Single substitutions in a minibinder against a CYTH domain-containing protein

The target is a CYTH domain-containing protein from Oscillospiraceae.

Target sequence: MNSSEPLEIERRFLILRPDTAELDRRCTRVYSMEQTYLLSPPHQTERVRRREGQDGVAFFHTVKIDRTALTRLEQEEAITPEAYEAYLSRRDPMTQTIYKTRYCLPEGPYTFEIDLYPFWPHYAVMEIELPREDAPFRFPHGIRVIRELTGDHRFSNAALSRRIPAENELL

Starting minibinder: SIFGIIASLVERIFRELREAMGNNPELFEERLQLIEDFVNFYGFTAEQVEEIKERLRPYVPDVHKPRYEAFFEELLAEVRARQ

This is the structural model for those sequences.
Amino acid sequence: MNSSEPLEIERRFLILRPDTAELDRRCTRVYSMEQTYLLSPPHQTERVRRREGQDGVAFFHTVKIDRTALTRLEQEEAITPEAYEAYLSRRDPMTQTIYKTRYCLPEGPYTFEIDLYPFWPHYAVMEIELPREDAPFRFPHGIRVIRELTGDHRFSNAALSRRIPAENELL
Amino acid sequence: SIFGIIASLVERIFRELREAMGNNPELFEERLQLIEDFVNFYGFTAEQVEEIKERLRPYVPDVHKPRYEAFFEELLAEVRARQ
């Protein structure tokens, strides 16, 4: 039995939108992303993603299911462009495709992911994956963190695909 | 395949939460309901449902084994009736 398998732990933060010239200078990778959410049973999300960066275009399929009321498990795999197109026919009609630009910003042993959305000109979301819940980390310098969004389901990408809050709802 | 993904993720849930489910019958029932919802949504076959049952069995707390067996007996009967 393997009771020691690590949980993937993600912390998410609302930040003031950084200057893109600054991000271009500091970040190691930038991606343009399209995320389309598929019809799914309760307690599951399923999506496909088109990711375009310097190394070309890649496509992914992700299934997340509720592990508990507060935690999720996920499985992601790379897929072909043909599989991606086939999945698009299963789009949940109650959702819209989410477009975002992801900047990868290294800081110490970790890489922060800063997501810029076209519908929020003054704010962005910053994410970090940690090996455990209490792992220490420092915020990148020059980033203005407003508040933590971790566990606030109104701001998951799946939730945004159904309803995008106005910027005055973010604070 | 979606079956393979779901089966693997549900197996991981039962493996990781075995102790918690033993201490919390409501959590256990919620995980069974999750299985039923997936089976009905995707239309898994009786053979696929049998595979899930066998893969999860080692991780079912002893206190819940009678309920586990009854749950799958009912689910398989329903699935076979629709096949």

All structures and binding effects described here are computed, not measured.

1. Adding Y42L to helix 2 of the binder should make binding weaker. The substitution exchanges an aromatic ring and its hydroxyl for a smaller aliphatic group. Neither design can be placed reliably on the target, so contacts cannot explain the difference. The starting design remains the parent, the best design so far and the basis of the next variant.

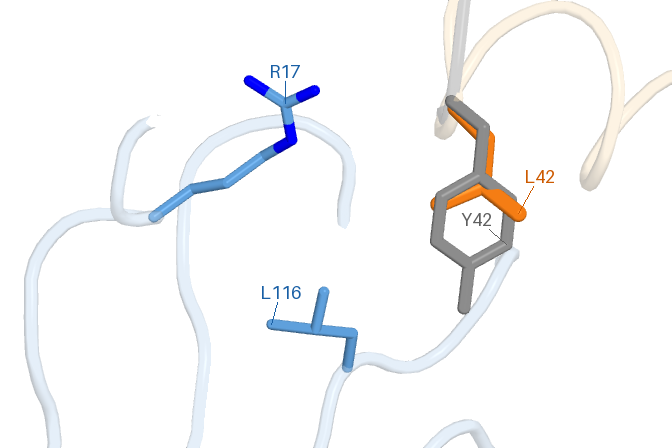
Y42L near target R17 and L116, with the old binder superposed on the new pose, the old side chain in gray, the new in orange and target residues in blue. In every panel, a dashed line is a polar contact in that particular model; the text goes by what most predictions agree on, which may be fewer bonds.

2. The I13L variant, altered in helix 1, is predicted to bind the target far better than the parent. A well-defined complex now emerges, with binder L13 resting against target I65, R67 and L73. Since the two side chains differ only in branching, the gain plausibly reflects a better fit to this largely nonpolar surface, or leucine's greater preference for helices. The variant becomes the parent.

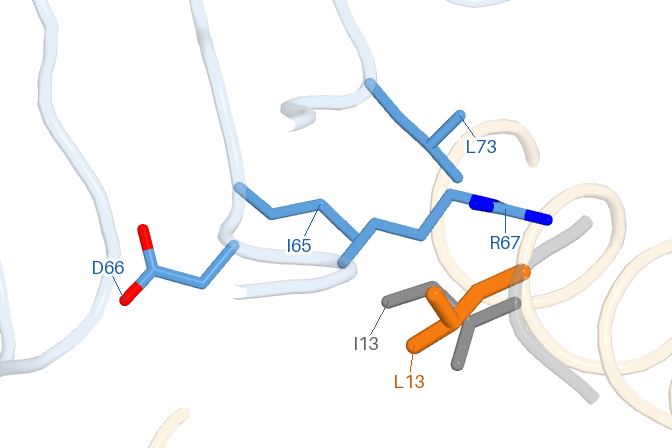
I13L with target I65, D66, R67 and L73.

3. With E16L in helix 1, the binder is expected to bind more weakly than the parent. Binder E16 forms a salt bridge with target R67, whereas leucine lies against target L73. Binder R12 trades its contact with L73 for a hydrogen bond to the target E74 backbone, and binder L34 and Y42 lose their packing against target H43 and Q44. The new contacts apparently do not repay these losses.

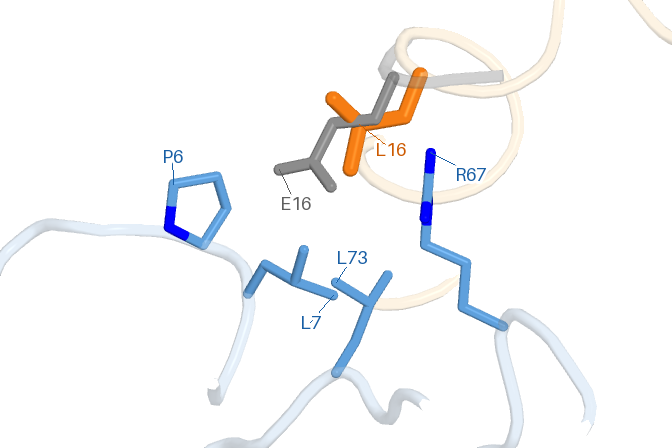
E16L with target P6, L7, R67 and L73.

4. Variant E16Y is modelled as a poorer binder than the parent. The tyrosine lies across target E5, P6, R67 and L73, but the salt bridge disappears, and binder R12, L34 and Y42 change contacts just as they do with leucine. In this parent, pairing the charge of target R67 seems to be worth more than broader packing, and E16 is retained.

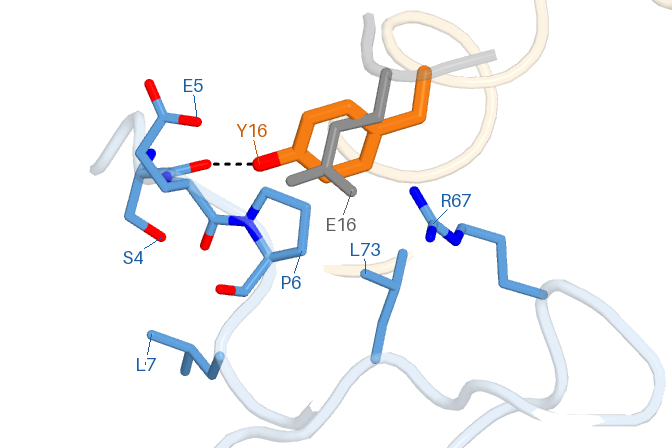
E16Y with target E5, P6, L7, R67 and L73.

5. After L17M in helix 1, the binder is predicted to lose affinity relative to the parent. Leucine only grazes target R67, while methionine settles against it. Binder R12 gains a salt bridge with target E5, and binder Y42 loses its packing against target Q44. More nonpolar contact with the arginine appears to bring little benefit, although the cause of the loss is unclear.

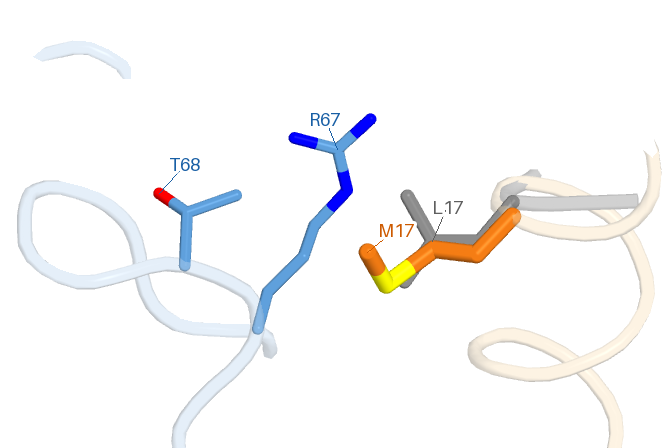
L17M with target R67 and T68.

6. In terms of predicted binding, the L17Y variant is severely impaired. The parent's leucine sits at the edge of target R67, but with tyrosine the binder has no dependable placement. A bulky ring may be hard to accommodate here, though there are no reliable contacts against which to test that inference.

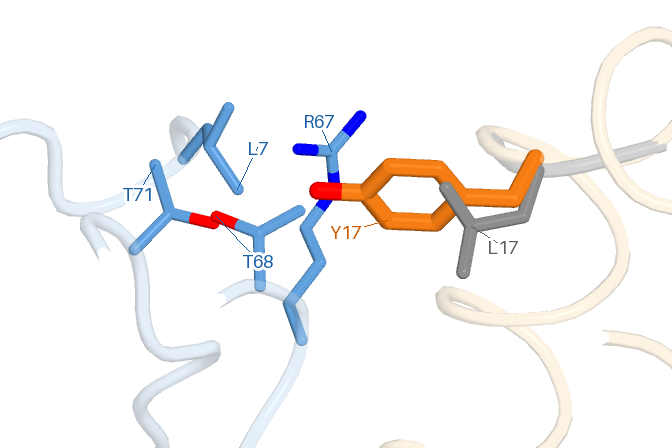
L17Y superposed on the parent's pose, with target L7, R67, T68 and T71.

7. Introducing F41K into helix 2 should make binding much weaker. Binder F41 covers the target loop residues L39, S40 and P41. Lysine instead forms hydrogen bonds to the L39 backbone and to S40, and a salt bridge with target E46. Packing also shifts elsewhere: binder I6, L34 and D37 gain contacts, but F38 and Y42 leave target P41, and binder L9 leaves target I65. Polar bonds, which compete with water, seem a poor replacement for an aromatic face on this loop.

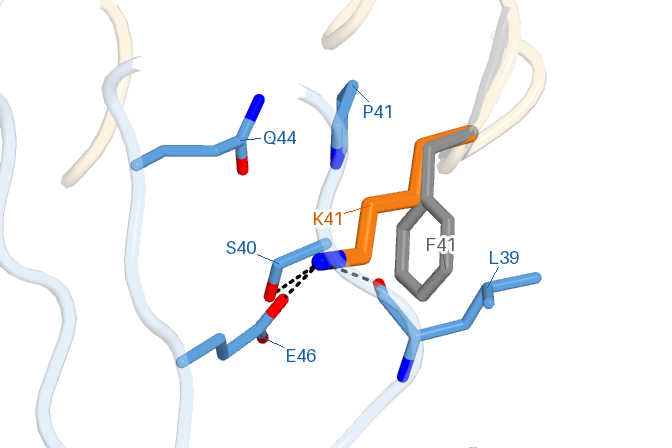
F41K with target L39, S40, P41, Q44 and E46, the old binder superposed on the new pose.

8. The S8H variant, altered in helix 1, is predicted to bind about as well as the parent. Serine brushes target Q75, and histidine makes similarly marginal contact with Q75 and E5, which suggests a peripheral position. Binder R12 gains a salt bridge with target E5 while binder Y42 loses packing against target Q44, with no evident net effect. The substitution is not carried forward.

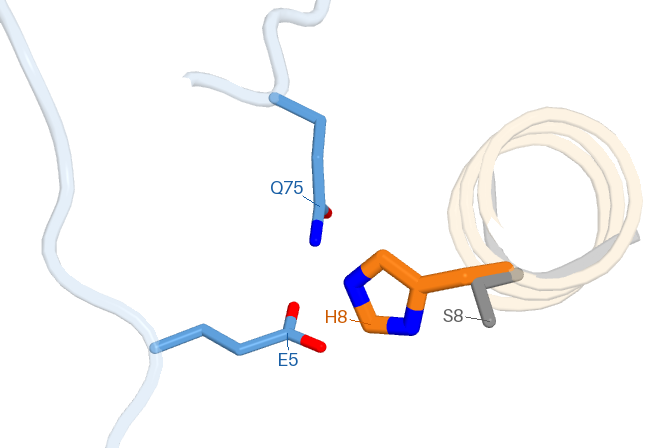
S8H with target E5 and Q75.

9. With L9P in helix 1, the binder is expected to bind far more weakly than the parent. Binder L9 nestles among the target strand residues V63, I65, L73, E74 and Q75, and the variant yields no credible complex. Proline lacks both leucine's reach and a backbone amide hydrogen, so it probably removes central packing and disturbs the helix as well.

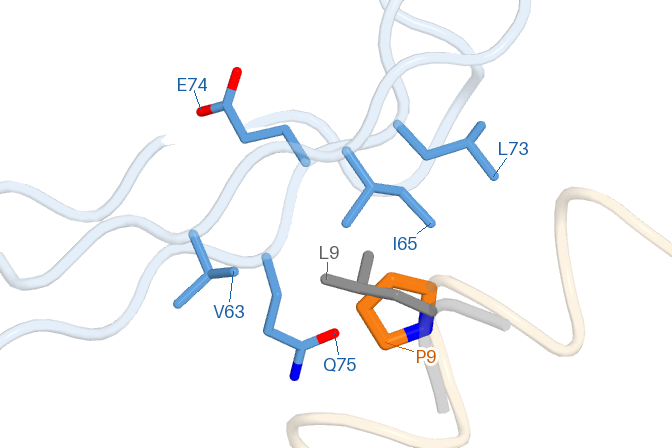
L9P superposed on the parent's pose, with target V63, I65, L73, E74 and Q75.

10. Variant L9Y is modelled as a severely compromised binder. Leucine's packing on the target strands again gives way to an uncertain placement. Because tyrosine is compatible with a helix, backbone disruption is unlikely to account for both results at this position. The site more probably requires a nonpolar side chain of about leucine's size and shape.

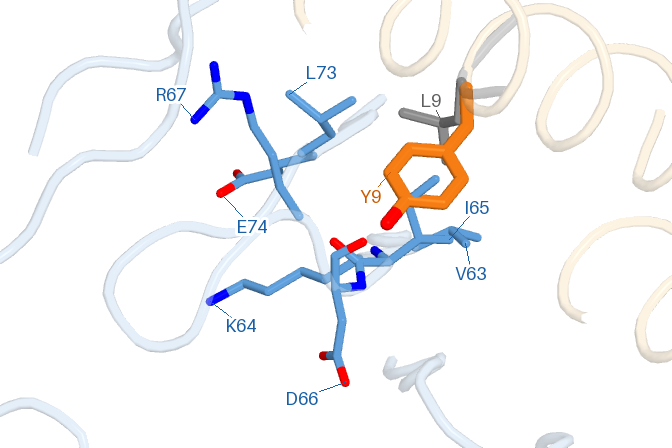
L9Y superposed on the parent's pose, with target V63, I65, R67, L73 and E74.

11. After E16D, the binder shows a computed loss in affinity relative to the parent. Aspartate preserves the salt bridge with target R67, and binder R12 gains a hydrogen bond to the target E74 backbone, but binder L34 parts from target H43. Charge alone therefore seems insufficient, and the shorter side chain may reach the arginine only at some cost to the fit elsewhere.

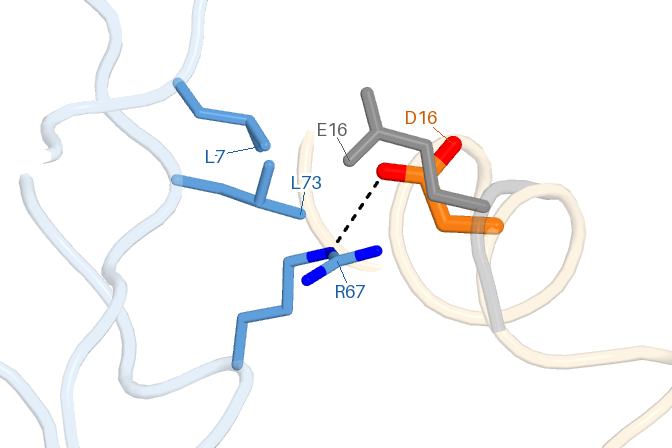
E16D with target L7, R67 and L73.

12. Predicted binding of the R31E variant, altered in helix 2, is greatly impaired. Binder R31 makes only glancing contact with target R67, and an acid might be expected to suit that neighbor, yet the variant cannot be positioned with confidence. So slight a contact does not explain so large an effect.

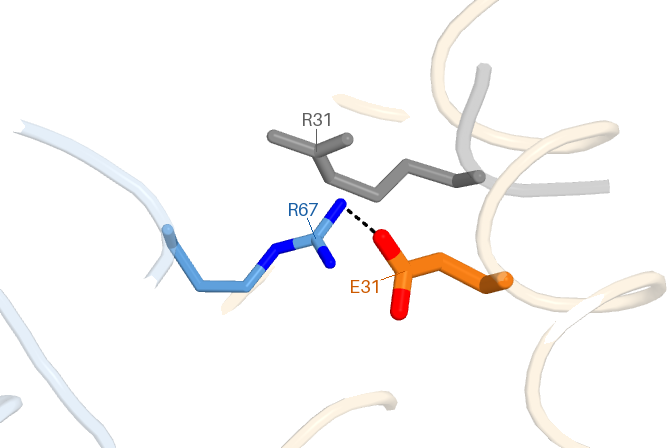
R31E with target R67.

13. Adding L17R to the binder should make binding far weaker. Leucine's light contact with target R67 is replaced by no settled binding mode at all. Repulsion between the two arginines is a reasonable inference, and size may also contribute, as suggested for tyrosine at this position.

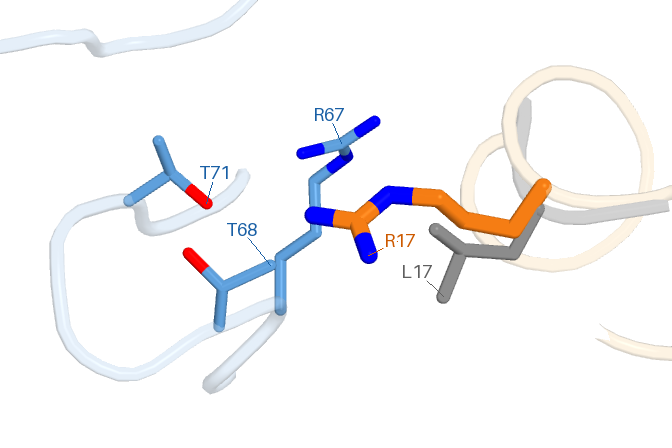
L17R superposed on the parent's pose, with target R67, T68 and T71.

14. The R31L variant is predicted to bind much worse than the parent. As with glutamate, removing an arginine that scarcely meets target R67 leaves the complex undefined. Since acidic and nonpolar replacements both fare badly, binder R31 may support the binder's own fold or charge balance, a role that interface contacts would not reveal. The parent still carries only I13L.

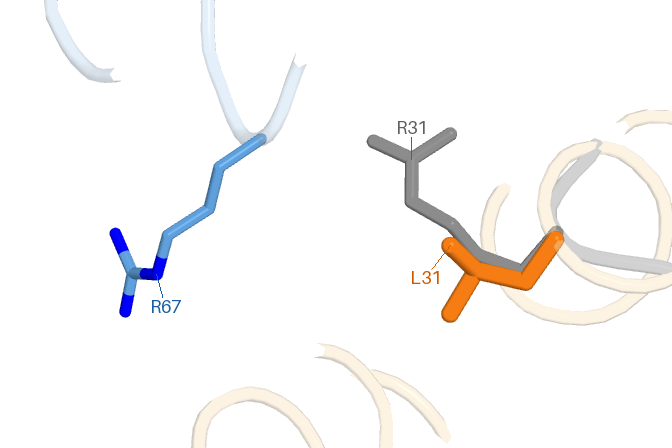
R31L superposed on the parent's pose, with target R67.

15. With R12Q in helix 1, the binder is expected to bind more strongly than the parent. Binder R12 forms a hydrogen bond to the target P6 backbone and leans on P6 and L73, whereas glutamine keeps only the L73 contact. The contacts thus do not explain the gain. A smaller, neutral side chain may be easier to accommodate beside this nonpolar patch. R12Q is carried forward.

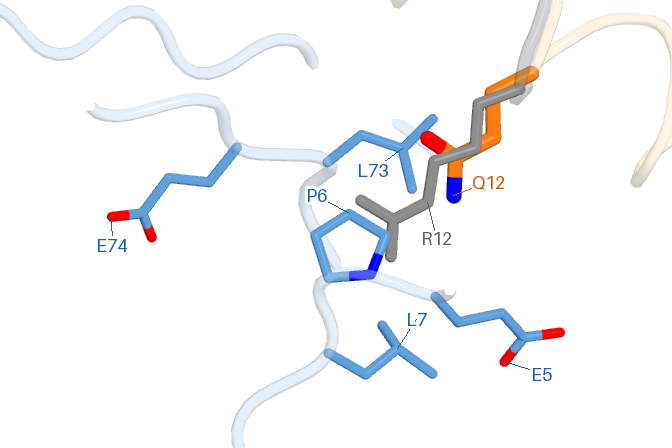
R12Q with target E5, P6, L7, L73 and E74.

16. Variant L17D is modelled as an improved binder. Where leucine only skims target R67, aspartate forms a salt bridge with it, and binder E16 gives up its own bridge to that residue. Binder L13 and L34 also lose contact with target I65 and H43, respectively. Taken with the losses for methionine, tyrosine and arginine, this suggests that position 17 favors a short acid complementary to R67. The variant becomes the parent.

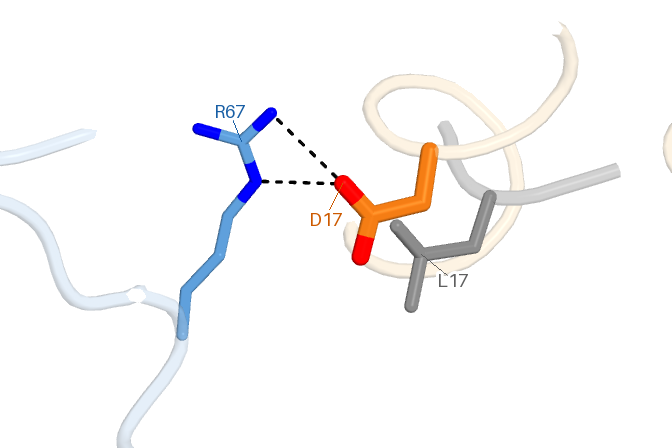
L17D with target R67.

17. After I2V, near the start of helix 1, the binder is predicted to have lower affinity than the parent. Isoleucine just reaches target E46 and V63, while valine, shorter by one carbon, makes no persistent contact. Even this marginal packing may therefore contribute, although an effect on the helix itself is also possible. I2 is retained.

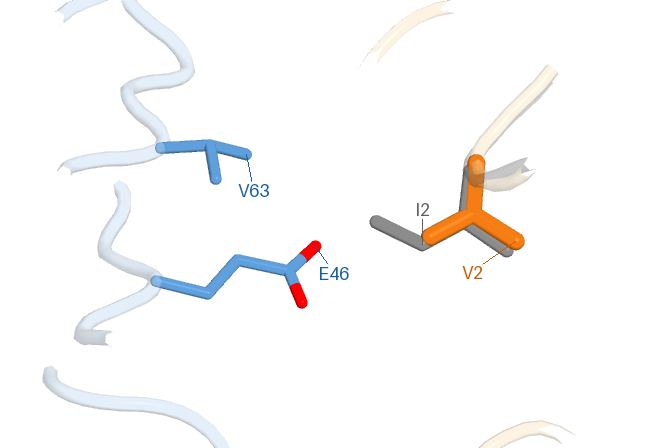
I2V with target E46 and V63.

18. In terms of predicted binding, the E16Y variant of the present parent is improved. Binder E16 now merely rests against target R67, whereas tyrosine forms a hydrogen bond to target E5 and lies against L7 and L73. Binder R15 gains a salt bridge with E5, and binder Q12 loses contact with L73. The same substitution is unfavorable in variant 4, which lacks R12Q/L17D. A likely reading is that D17 now pairs with R67 and frees position 16, but a contribution from Q12 cannot be separated. E16Y is kept.

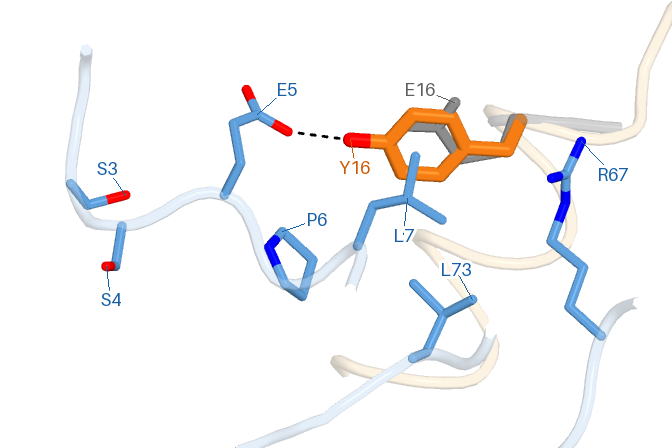
E16Y with target S4, E5, P6, L7, R67 and L73.

The best design overall carries R12Q/I13L/E16Y/L17D. It has a confidently modelled interface and is predicted to bind far better than the starting design.

Final sequence: SIFGIIASLVEQLFRYDREAMGNNPELFEERLQLIEDFVNFYGFTAEQVEEIKERLRPYVPDVHKPRYEAFFEELLAEVRARQ

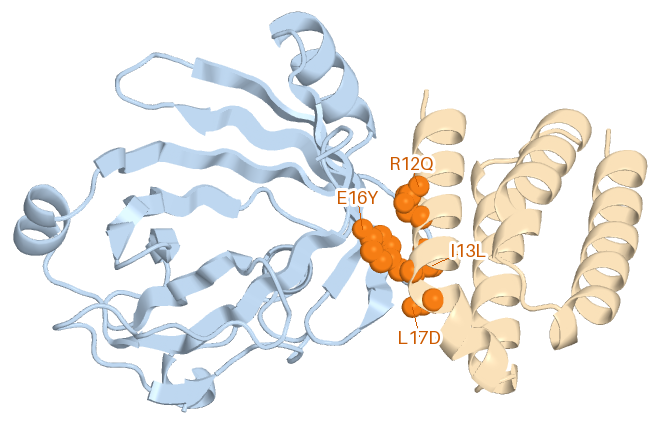
The whole final complex, with the target in pale blue, the binder in pale orange and the side chains of R12Q/I13L/E16Y/L17D as orange spheres.

The predictions favor a binder whose first helix lays aliphatic side chains across the target's strands. Binder I5 meets target V63 and Q75, binder L9 occupies the surface around target V63, I65 and L73, and binder L13 adjoins target R67 and L73. Shape appears to matter as much as hydrophobicity, since leucine is strongly preferred to isoleucine at position 13 and to proline or tyrosine at position 9.

Around this core, the models favor an acidic partner for target R67, best supplied among these variants by binder D17. With that pair present and glutamine at position 12, which lies against target P6 in the final model, tyrosine is preferred at position 16. There it covers target L7 and L73 and joins binder R15 in engaging target E5. On helix 2, the aromatic residues F38, F41 and Y42 gather around target P41, with Y42 also forming a hydrogen bond to target Q44. The roles of binder I5 and F38 rest on modelled contacts alone, as neither is varied.

The predictions disfavor lysine in place of binder F41, bulky or basic side chains at position 17, and removal of the acid at position 16 while target R67 has no other acidic partner. They also caution against treating lightly contacting residues as free to change: histidine is tolerated at position 8, but shortening I2 lowers predicted affinity, and replacing R31 with glutamate or leucine lowers it sharply.